# Side-chain replacements in a minibinder against a guanylate cyclase domain protein

The target is a guanylate cyclase domain-containing protein from the Pseudonocardiaceae, and the sequence used may represent only one of its domains.

Target sequence: MNLIPEHRALLGVDVVGSASNPGYHLNAVAECVDELLCEALATSSIPRHEVVDWESTGDGALLALPSRYLGRLLDCSQHLDALAAVRNRWQKPEICLRIAIEIGPVGGRPGFYAAKIALSRMLEAKEFKALFGRCREERPGDVASSALIVSEKVLGAAFGGDHTDLVRRSDFAALPLRNKEHSDTAWVRVPGFDPRSLDSFVSPRSEEGAQRPSVQVSNTSYGTNQGVQAHTVNGGVTFGAVPR

The starting design is a 66-residue minibinder: MYELIDFERRGPYLYFAFRNRRGEISRFLFFRSRGGWPPALIRNPSDEAREYAERLLERIERALRR

Predicted complex (target, then binder):
Amino acid sequence: MNLIPEHRALLGVDVVGSASNPGYHLNAVAECVDELLCEALATSSIPRHEVVDWESTGDGALLALPSRYLGRLLDCSQHLDALAAVRNRWQKPEICLRIAIEIGPVGGRPGFYAAKIALSRMLEAKEFKALFGRCREERPGDVASSALIVSEKVLGAAFGGDHTDLVRRSDFAALPLRNKEHSDTAWVRVPGFDPRSLDSFVSPRSEEGAQRPSVQVSNTSYGTNQGVQAHTVNGGVTFGAVPR
Amino acid sequence: MYELIDFERRGPYLYFAFRNRRGEISRFLFFRSRGGWPPALIRNPSDEAREYAERLLERIERALRR
């Protein structure tokens, strides 16, 4: 039986750096990701039976839901971050997540669908991985436990009305994605970082301007002190008195 | 009797961990919603731990009012 593709909201989740944490097994990681997802869905008021398809990808997962859940799915990404952060306070290995959300037609049969391809490209984008890496460097520990990437379609669909409680359109920063055949703009949200901070990570070289030494000026300002005015006099001149 | 052993504010979330006299740990994660502070996580609950968590949540809520 052939099924006509239905419009779906898709969630993709991958664990950051799972191969670089030799102290854990892929089955344990997969179970942890499934537990976090179940908890986040419940908190988002998404009944488990509404999940049309749930694929485990080893250290990640791919879920498909009716598209009416798009707003709740965005809030679900925020719950995933908080749940991972709390877990990471008490358990090893740390679980940090890259999260992608997309919408589009998906059929009931296994196969290649444009929406699933777009989701996978966003989730695996080098620009997205690099951005989250910078965020984790700036805020080590449990502050940056996840990053979310979405398509422009998702922003248009989710924020054309008031469909979310936690995630806001204004939280997102543009992330240009490039490959040999396409140049698309995706949108990223990282809890704990405002869009201006994210923008600075997307274009790090423009922030390295030659005027950057001002942040280092403090290391030298000690020497040019108050007593320094007497410099004009300190060359064997007298006193009158002192520094800097 | 319960001892607060961990507390964190993370955006719209409040996390509490309590230990009882047996050393058992209960964990609660609440998040701010228009209707209050529903739970996102509850581990090893008891009636006493829930009551303690709710009273602490009420005190924090009261402290946040201006």

The site centres on a helical stretch of the target from Gln78 to Trp90, together with Thr43 and loops bearing Val143 and Leu166. The binder meets it mainly through β-strands. All structures and binding effects described here come from computation, and none from measurement. Each mutant is made from, and compared with, the template, meaning the best design so far.

## Glu8Phe/Arg10His/Phe31Ala/Ala40Gln

For Glu8Phe/Arg10His/Phe31Ala/Ala40Gln, the model expects binding to fall sharply, and finds no reliable pose. In the template, Glu8 and Arg10 form salt bridges with the target's Arg89 and Asp81, Phe31 lies against its Thr43, His79 and Leu166, and Ala40 makes a backbone hydrogen bond to its Thr43. Two charges and a large ring go at once, so no single replacement can be blamed.

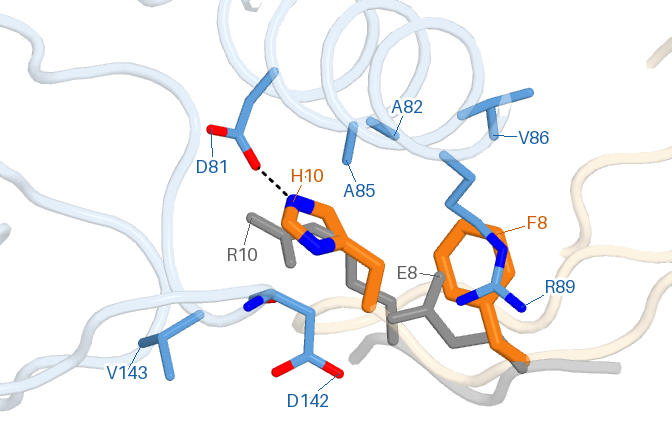
Arg10His and Glu8Phe near the target's Asp81 and Arg89, with old side chains in gray, new ones in orange and target residues in blue. Each close-up shows one of several predicted models, with close polar atoms joined by dashes; the text counts only contacts that most of the models share.

## Phe7Leu/Tyr15Phe

With Phe7Leu/Tyr15Phe, predicted affinity is much worse, and the binder's placement becomes uncertain. Phe7 only grazes the target, whereas Tyr15 rests against the target's Val86 and Arg89 and hydrogen-bonds to its Trp90. Phenylalanine lacks the hydroxyl for that bond, a plausible cause, although Leu7 might also disturb the first strand.

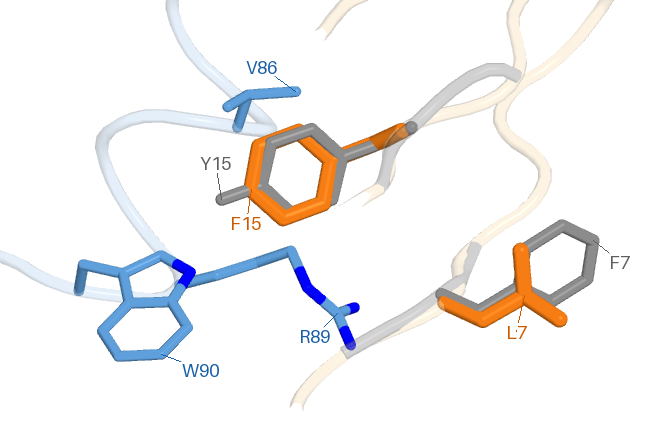
Tyr15Phe and Phe7Leu, laid onto the template's pose, beside the target's Val86, Arg89 and Trp90.

## Arg27Met/Phe31Glu

The Arg27Met/Phe31Glu change seems to hurt predicted binding badly, leaving no dependable complex. The template's Arg27 touches the target's Trp90, as methionine could in principle. Glu31 is the likelier problem, since it puts a charge where a ring covered the target's Thr43, His79 and Leu166.

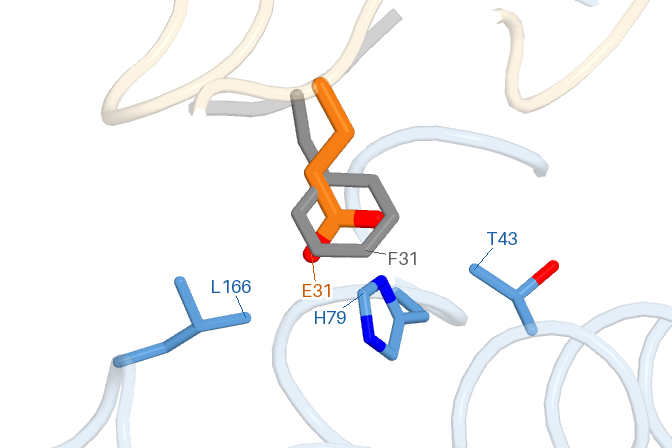
Phe31Glu beside the target's Thr43, His79 and Leu166.

## Arg27His/Leu41Val

The model expects Arg27His/Leu41Val to weaken binding. His27 still meets the target's Trp90, while Val41, on the fourth strand, keeps leucine's contact with the target's Leu83 and also touches its Glu39. The shorter side chains may fit less closely, but the contacts show no clear cause.

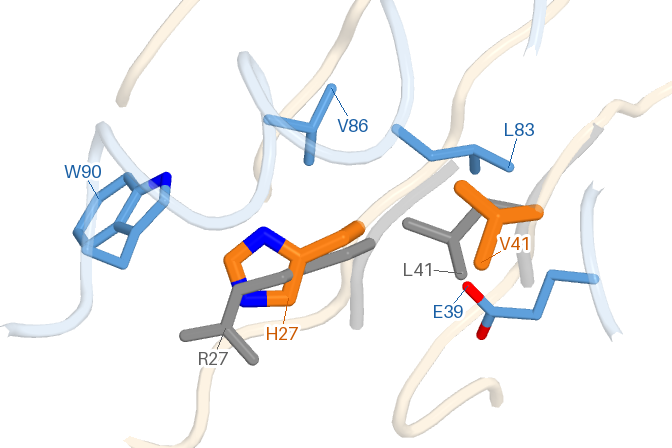
Leu41Val and Arg27His with the target's Glu39, Leu83, Val86 and Trp90.

## Glu8Met/Arg9Ile

Predicted affinity improves with Glu8Met/Arg9Ile, which becomes the template. Met8 gives up the salt bridge to the target's Arg89 but stays against that side chain, and position 9 has no steady contact before or after. The pose shifts, separating Tyr15 from the target's Arg89 and Arg27 from its Trp90. Methionine may suit the nonpolar stem of arginine, or isoleucine may steady the strand; the contacts alone do not explain the gain.

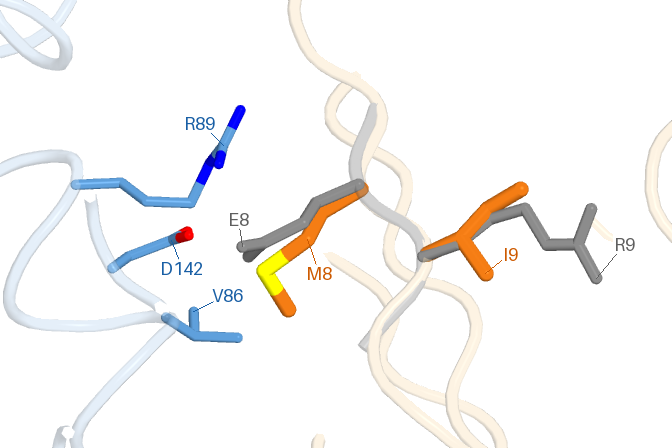
Glu8Met and Arg9Ile near the target's Val86, Arg89 and Asp142, with the old binder laid onto the new pose.

## Met8Arg/Tyr13Phe/Glu24Asp/Arg43His

The Met8Arg/Tyr13Phe/Glu24Asp/Arg43His change appears very damaging to modelled binding, and no credible pose emerges. Arg8 would bring a like charge to the target's Arg89, and Phe13 lacks the hydroxyl with which tyrosine can bond to the target's Gln78 and His79. The binder also loses Arg43, the partner of the target's Glu39, whereas Glu24 had no steady contact. Any of the three interface changes could be responsible.

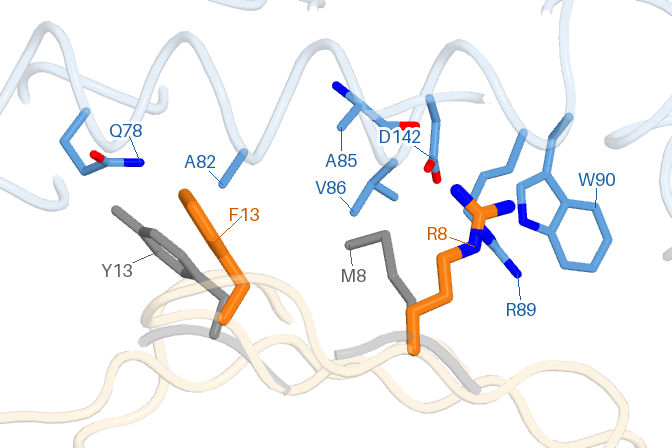
Tyr13Phe and Met8Arg, laid onto the template's pose, near the target's Gln78, Ala82 and Arg89.

## Phe7Tyr/Met8Phe/Phe31Tyr/Leu41Tyr

For Phe7Tyr/Met8Phe/Phe31Tyr/Leu41Tyr, the model expects binding to fall. In a shifted pose, Phe8 reaches the target's Ala85 and Val86 as well as Arg89, and Tyr41 adds the target's Glu39 to Leu83. Tyr7 and Tyr31 keep their predecessors' contacts. Touching more of the target evidently need not mean fitting it better.

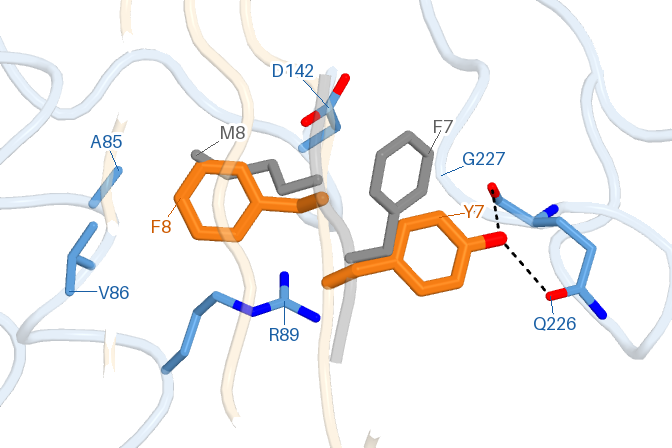
Phe7Tyr and Met8Phe near the target's Ala85, Val86 and Arg89.

## Met8Glu/Leu41Glu

Met8Glu/Leu41Glu greatly worsens predicted affinity and leaves the pose unresolved. Glu8 restores a residue that paired with the target's Arg89 in the starting design, so suspicion falls mainly on Glu41. Its carboxylate would replace a hydrophobic contact with the target's Leu83 and lie near the target's acidic Glu39.

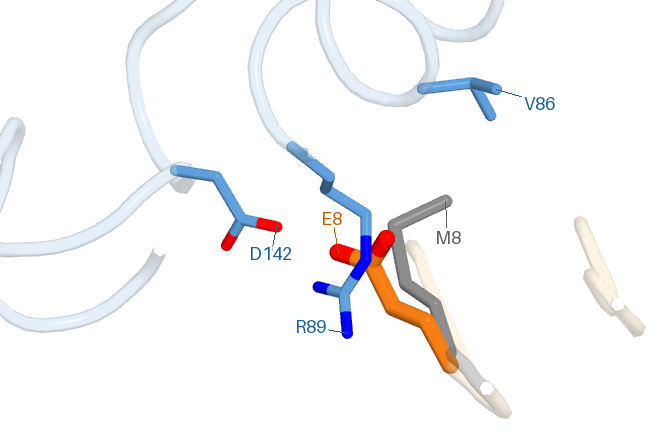
Met8Glu, laid onto the template's pose, near the target's Val86, Arg89 and Asp142.

## Tyr13His/Arg27Leu

The Tyr13His/Arg27Leu change seems to help predicted binding, and both replacements are carried forward. His13 retains a polar ring, hydrogen-bonding to the target's Gln78 and His79 and touching its Ala82. Leu27 reaches the target's Trp90, which Arg27 had left, giving the indole a nonpolar partner.

As the pose adjusts, Met8 gains the target's Ala85, and Arg10 gains a backbone hydrogen bond with its Gln78 and closer contact with its Asp81. Ile5 and Asp6 withdraw from the target's Trp90. Either replacement could account for the improvement.

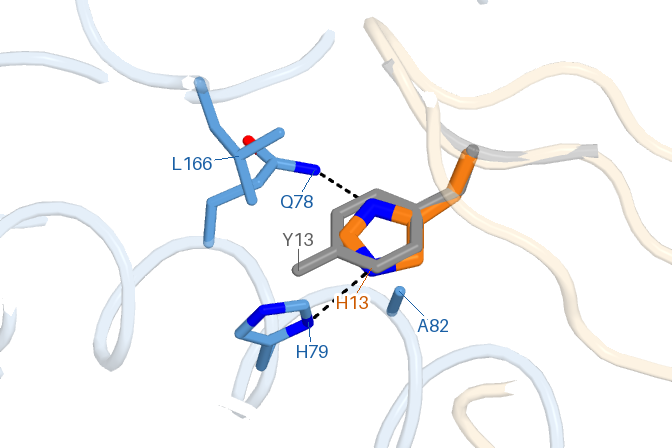
Tyr13His with the target's Gln78, His79, Ala82 and Leu166, the old binder laid onto the new pose.

## Tyr15Asn/Phe31Tyr

Binding is expected to fall with Tyr15Asn/Phe31Tyr. Asn15 still touches the target's Val86 but loses its Arg89 and the hydrogen bond to its Trp90, probably for lack of reach. Tyr31 keeps the same neighbours. The binder shifts, regaining some contact with the target's Trp90 through Ile5 and Asp6, while Arg10 loses its bonds to the target's backbone at Asp142 and Val143.

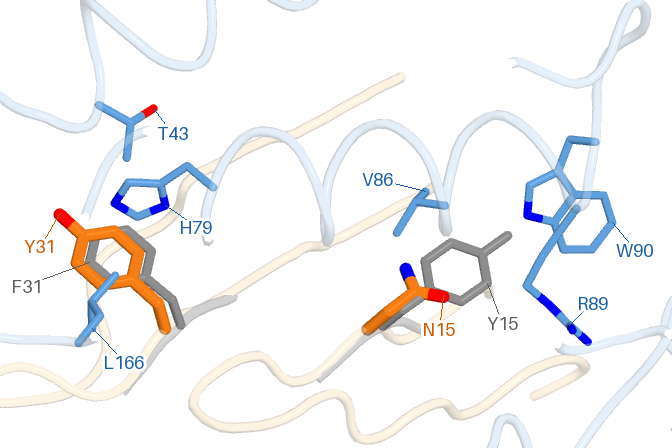
Phe31Tyr and Tyr15Asn with the target's Thr43, His79, Val86, Arg89, Trp90 and Leu166.

## Met8Ala/Arg34Asn

Predicted affinity declines with Met8Ala/Arg34Asn. Methionine spanned the target's Ala85 and Arg89, but alanine only brushes the latter. In a binder loop, Asn34 gives up arginine's salt bridge with the target's Asp165. Both losses are plausible causes, and in the altered pose Arg10 also sits less closely against the target's Asp81.

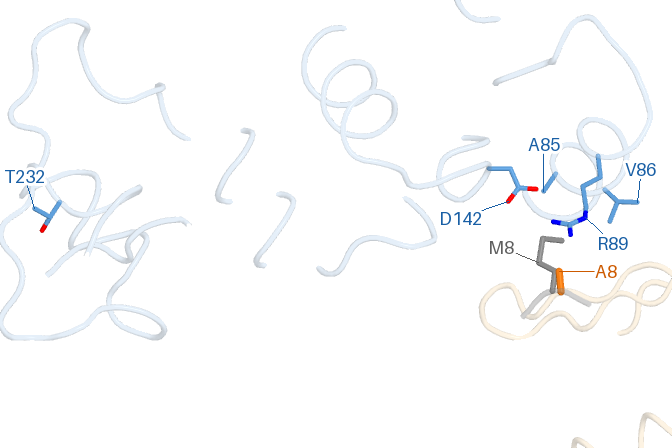
Met8Ala near the target's Ala85, Val86 and Arg89.

## Asp6Glu/Phe7Leu/Arg10Ile/Leu29Pro

The Asp6Glu/Phe7Leu/Arg10Ile/Leu29Pro change appears to hurt modelled binding severely, with no trustworthy pose. Isoleucine cannot reproduce Arg10's salt bridge to the target's Asp81 or its hydrogen bonds to the target's Asp142, Val143 and Ser145. Proline is likely to distort the third strand, where Leu29 covers the target's Ala82, Leu83 and Val86. These changes obscure any effect of lengthening Asp6, a partner of the target's Arg89, or of replacing Phe7.

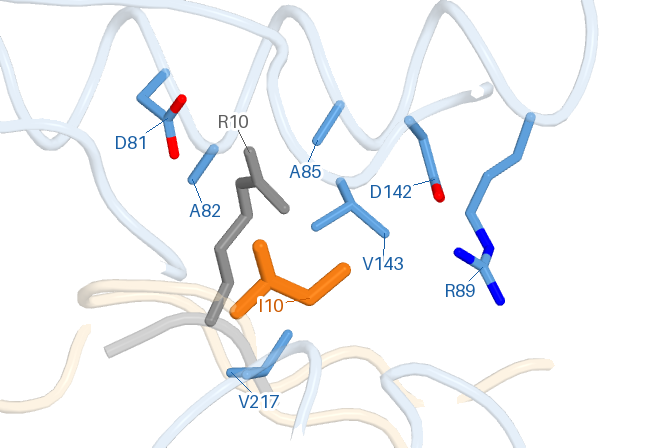
Arg10Ile, laid onto the template's pose, near the target's Asp81, Ala85, Asp142 and Val143.

## Arg10Ile/Phe31Asn/Ile60Ala/Ala63Ile

For Arg10Ile/Phe31Asn/Ile60Ala/Ala63Ile, the model expects a steep fall in binding and cannot place the binder with confidence. Arg10's polar network is again removed, and a small amide replaces the ring against the target's His79 and Leu166. Positions 60 and 63, in the binder's helix, have no steady target contact in the template, so they would presumably act through the fold.

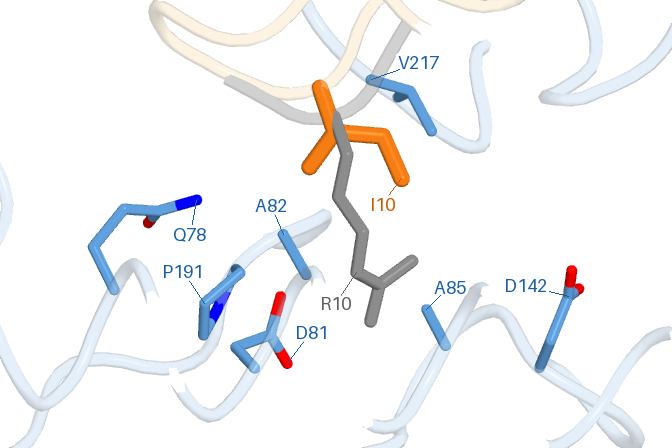
Arg10Ile, laid onto the template's pose, near the target's Gln78, Asp81 and Asp142.

## Ala17Leu/Arg32Gln

With Ala17Leu/Arg32Gln, predicted affinity worsens. Leu17 settles against the target's Trp90, which alanine only grazed, but the pose moves and both Ile25 and Leu27 lose that ring. The larger side chain may crowd them out. Gln32 forfeits a marginal contact with the target's Asp165, and Arg10 loses its backbone bond with the target's Gln78.

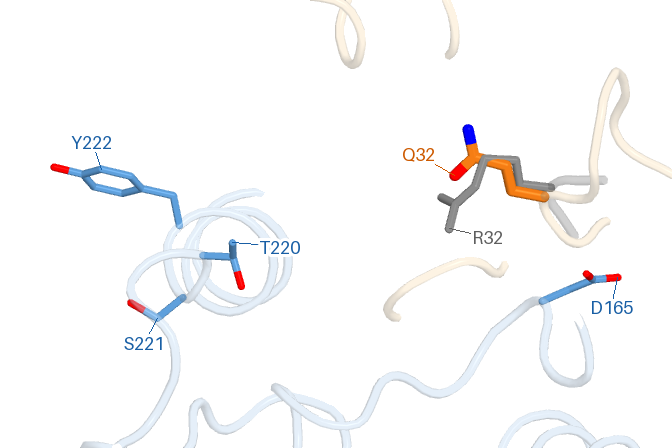
Arg32Gln near the target's Asp165 and Tyr222.

## Asp6Glu/His13Arg/Tyr15Leu/Arg66His

The Asp6Glu/His13Arg/Tyr15Leu/Arg66His change seems to harm predicted binding greatly, and no convincing pose remains. Arg13 substitutes a long, charged chain for the compact ring at the target's Gln78 and His79, and Leu15 cannot hydrogen-bond to its Trp90. Glu6 keeps its charge, while His66 should ease a repulsion from the target's Arg244. The two lost rings are the likeliest causes.

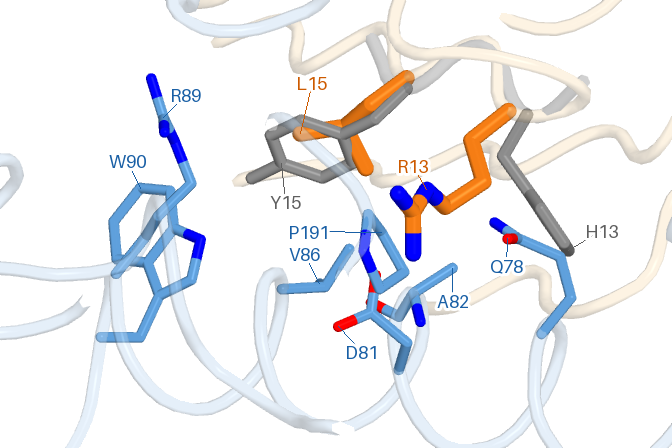
His13Arg and Tyr15Leu, laid onto the template's pose, near the target's Gln78, Ala82, Val86 and Trp90.

## Ile25Asn/Phe31Leu

The model expects Ile25Asn/Phe31Leu to reduce binding greatly. Asn25 still touches the target's Trp90, but offers a polar amide in place of a hydrocarbon. Leu31 keeps the target's His79 and Leu166 yet no longer reaches its Thr43. In the shifted pose, Ala40 gains a backbone bond with the target's Thr43 and Arg10 loses one with its Gln78. Poorer nonpolar coverage at either replaced position could explain the result.

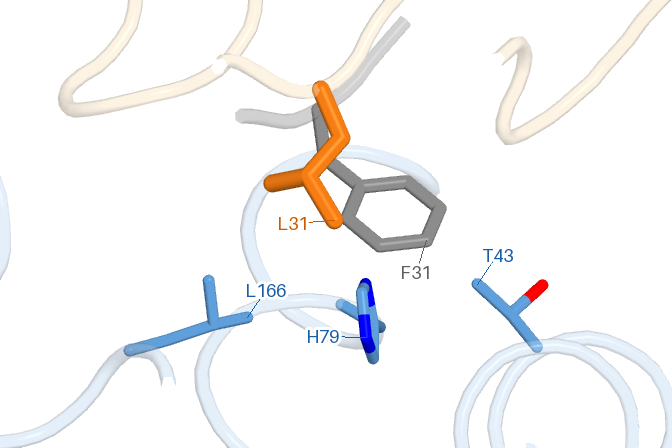
Phe31Leu beside the target's Thr43, His79 and Leu166.

## Leu14Ile/Ala17Gly/Arg59Ala/Ile60Val

Predicted affinity improves with Leu14Ile/Ala17Gly/Arg59Ala/Ile60Val, and this mutant becomes the template. None of the new residues touches the target steadily. Gly17 gives up alanine's glancing contact with the target's Trp90, and Met8 leaves the target's Arg89 as the pose shifts. The contacts do not explain the gain, which may arise from how the binder's helix and strands fit together.

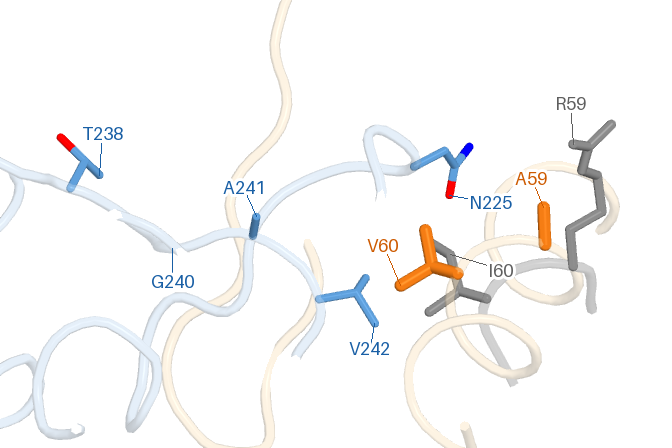
Arg59Ala and Ile60Val with the target's Asn225, Thr238 and Val242.

## Asp6Gln/Leu27Val/Leu64Phe/Arg66Lys

The Asp6Gln/Leu27Val/Leu64Phe/Arg66Lys change appears strongly unfavorable for modelled binding. Gln6 touches the target's Arg89 and Trp90 but cannot form aspartate's salt bridge, and the shorter Val27 only skims the target's Val86 and Trp90. Positions 64 and 66 remain without steady contacts. Although Met8 regains the target's Arg89 in the new pose, the lost charge pair and looser packing probably outweigh this.

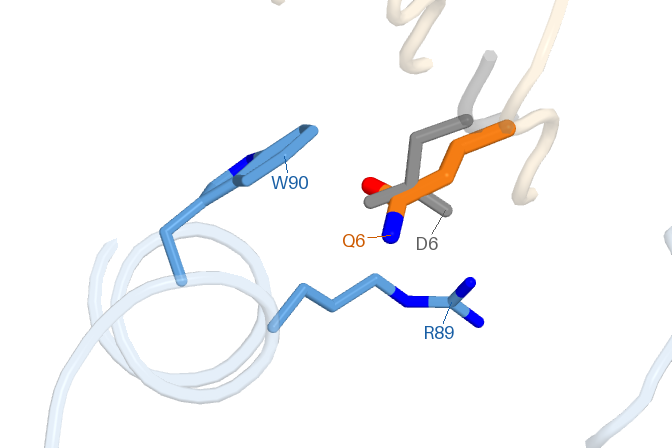
Asp6Gln beside the target's Arg89 and Trp90.

## The resulting design

The best design overall carries Glu8Met/Arg9Ile/Tyr13His/Leu14Ile/Ala17Gly/Arg27Leu/Arg59Ala/Ile60Val. It is predicted to bind far better than the starting design, with a confidently modelled interface.

Final sequence: MYELIDFMIRGPHIYFGFRNRRGEISLFLFFRSRGGWPPALIRNPSDEAREYAERLLEAVERALRR

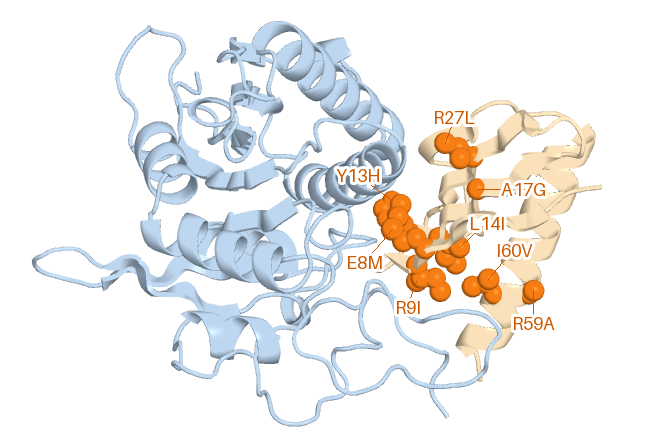
The whole final complex, with the target in pale blue, the binder in pale orange and the side chains that differ from the start as orange spheres.

## What the target asks of a binder

Because every mutant combines replacements, preferences at single positions remain inferences. The predictions favor nonpolar coverage of the target's helix. The binder's Leu29 lies over the target's Ala82, Leu83 and Val86, Met8 meets its Ala85, and Ile25 and Leu27 meet its Trp90. Phe31 spans the target's Thr43, His79 and Leu166, and no mutant that replaces it fares as well as its template.

Around this surface, the predictions favor specific polar partners. These are an acid at binder position 6 for the target's Arg89, and arginine at 10 for its Asp81 and the loop around its Val143. A hydrogen-bonding ring such as histidine at 13 suits the target's Gln78 and His79, and tyrosine at 15 suits its Trp90. The binder's Arg34 adds a peripheral salt bridge, in the final pose with the target's Asp162.

The predictions argue against acids at binder positions 31 and 41, proline at 29, and extra bulk at 17. They also disfavor shortening Leu27, making position 25 polar, and giving up the charges at 6 and 10 or the hydrogen-bonding groups at 13 and 15.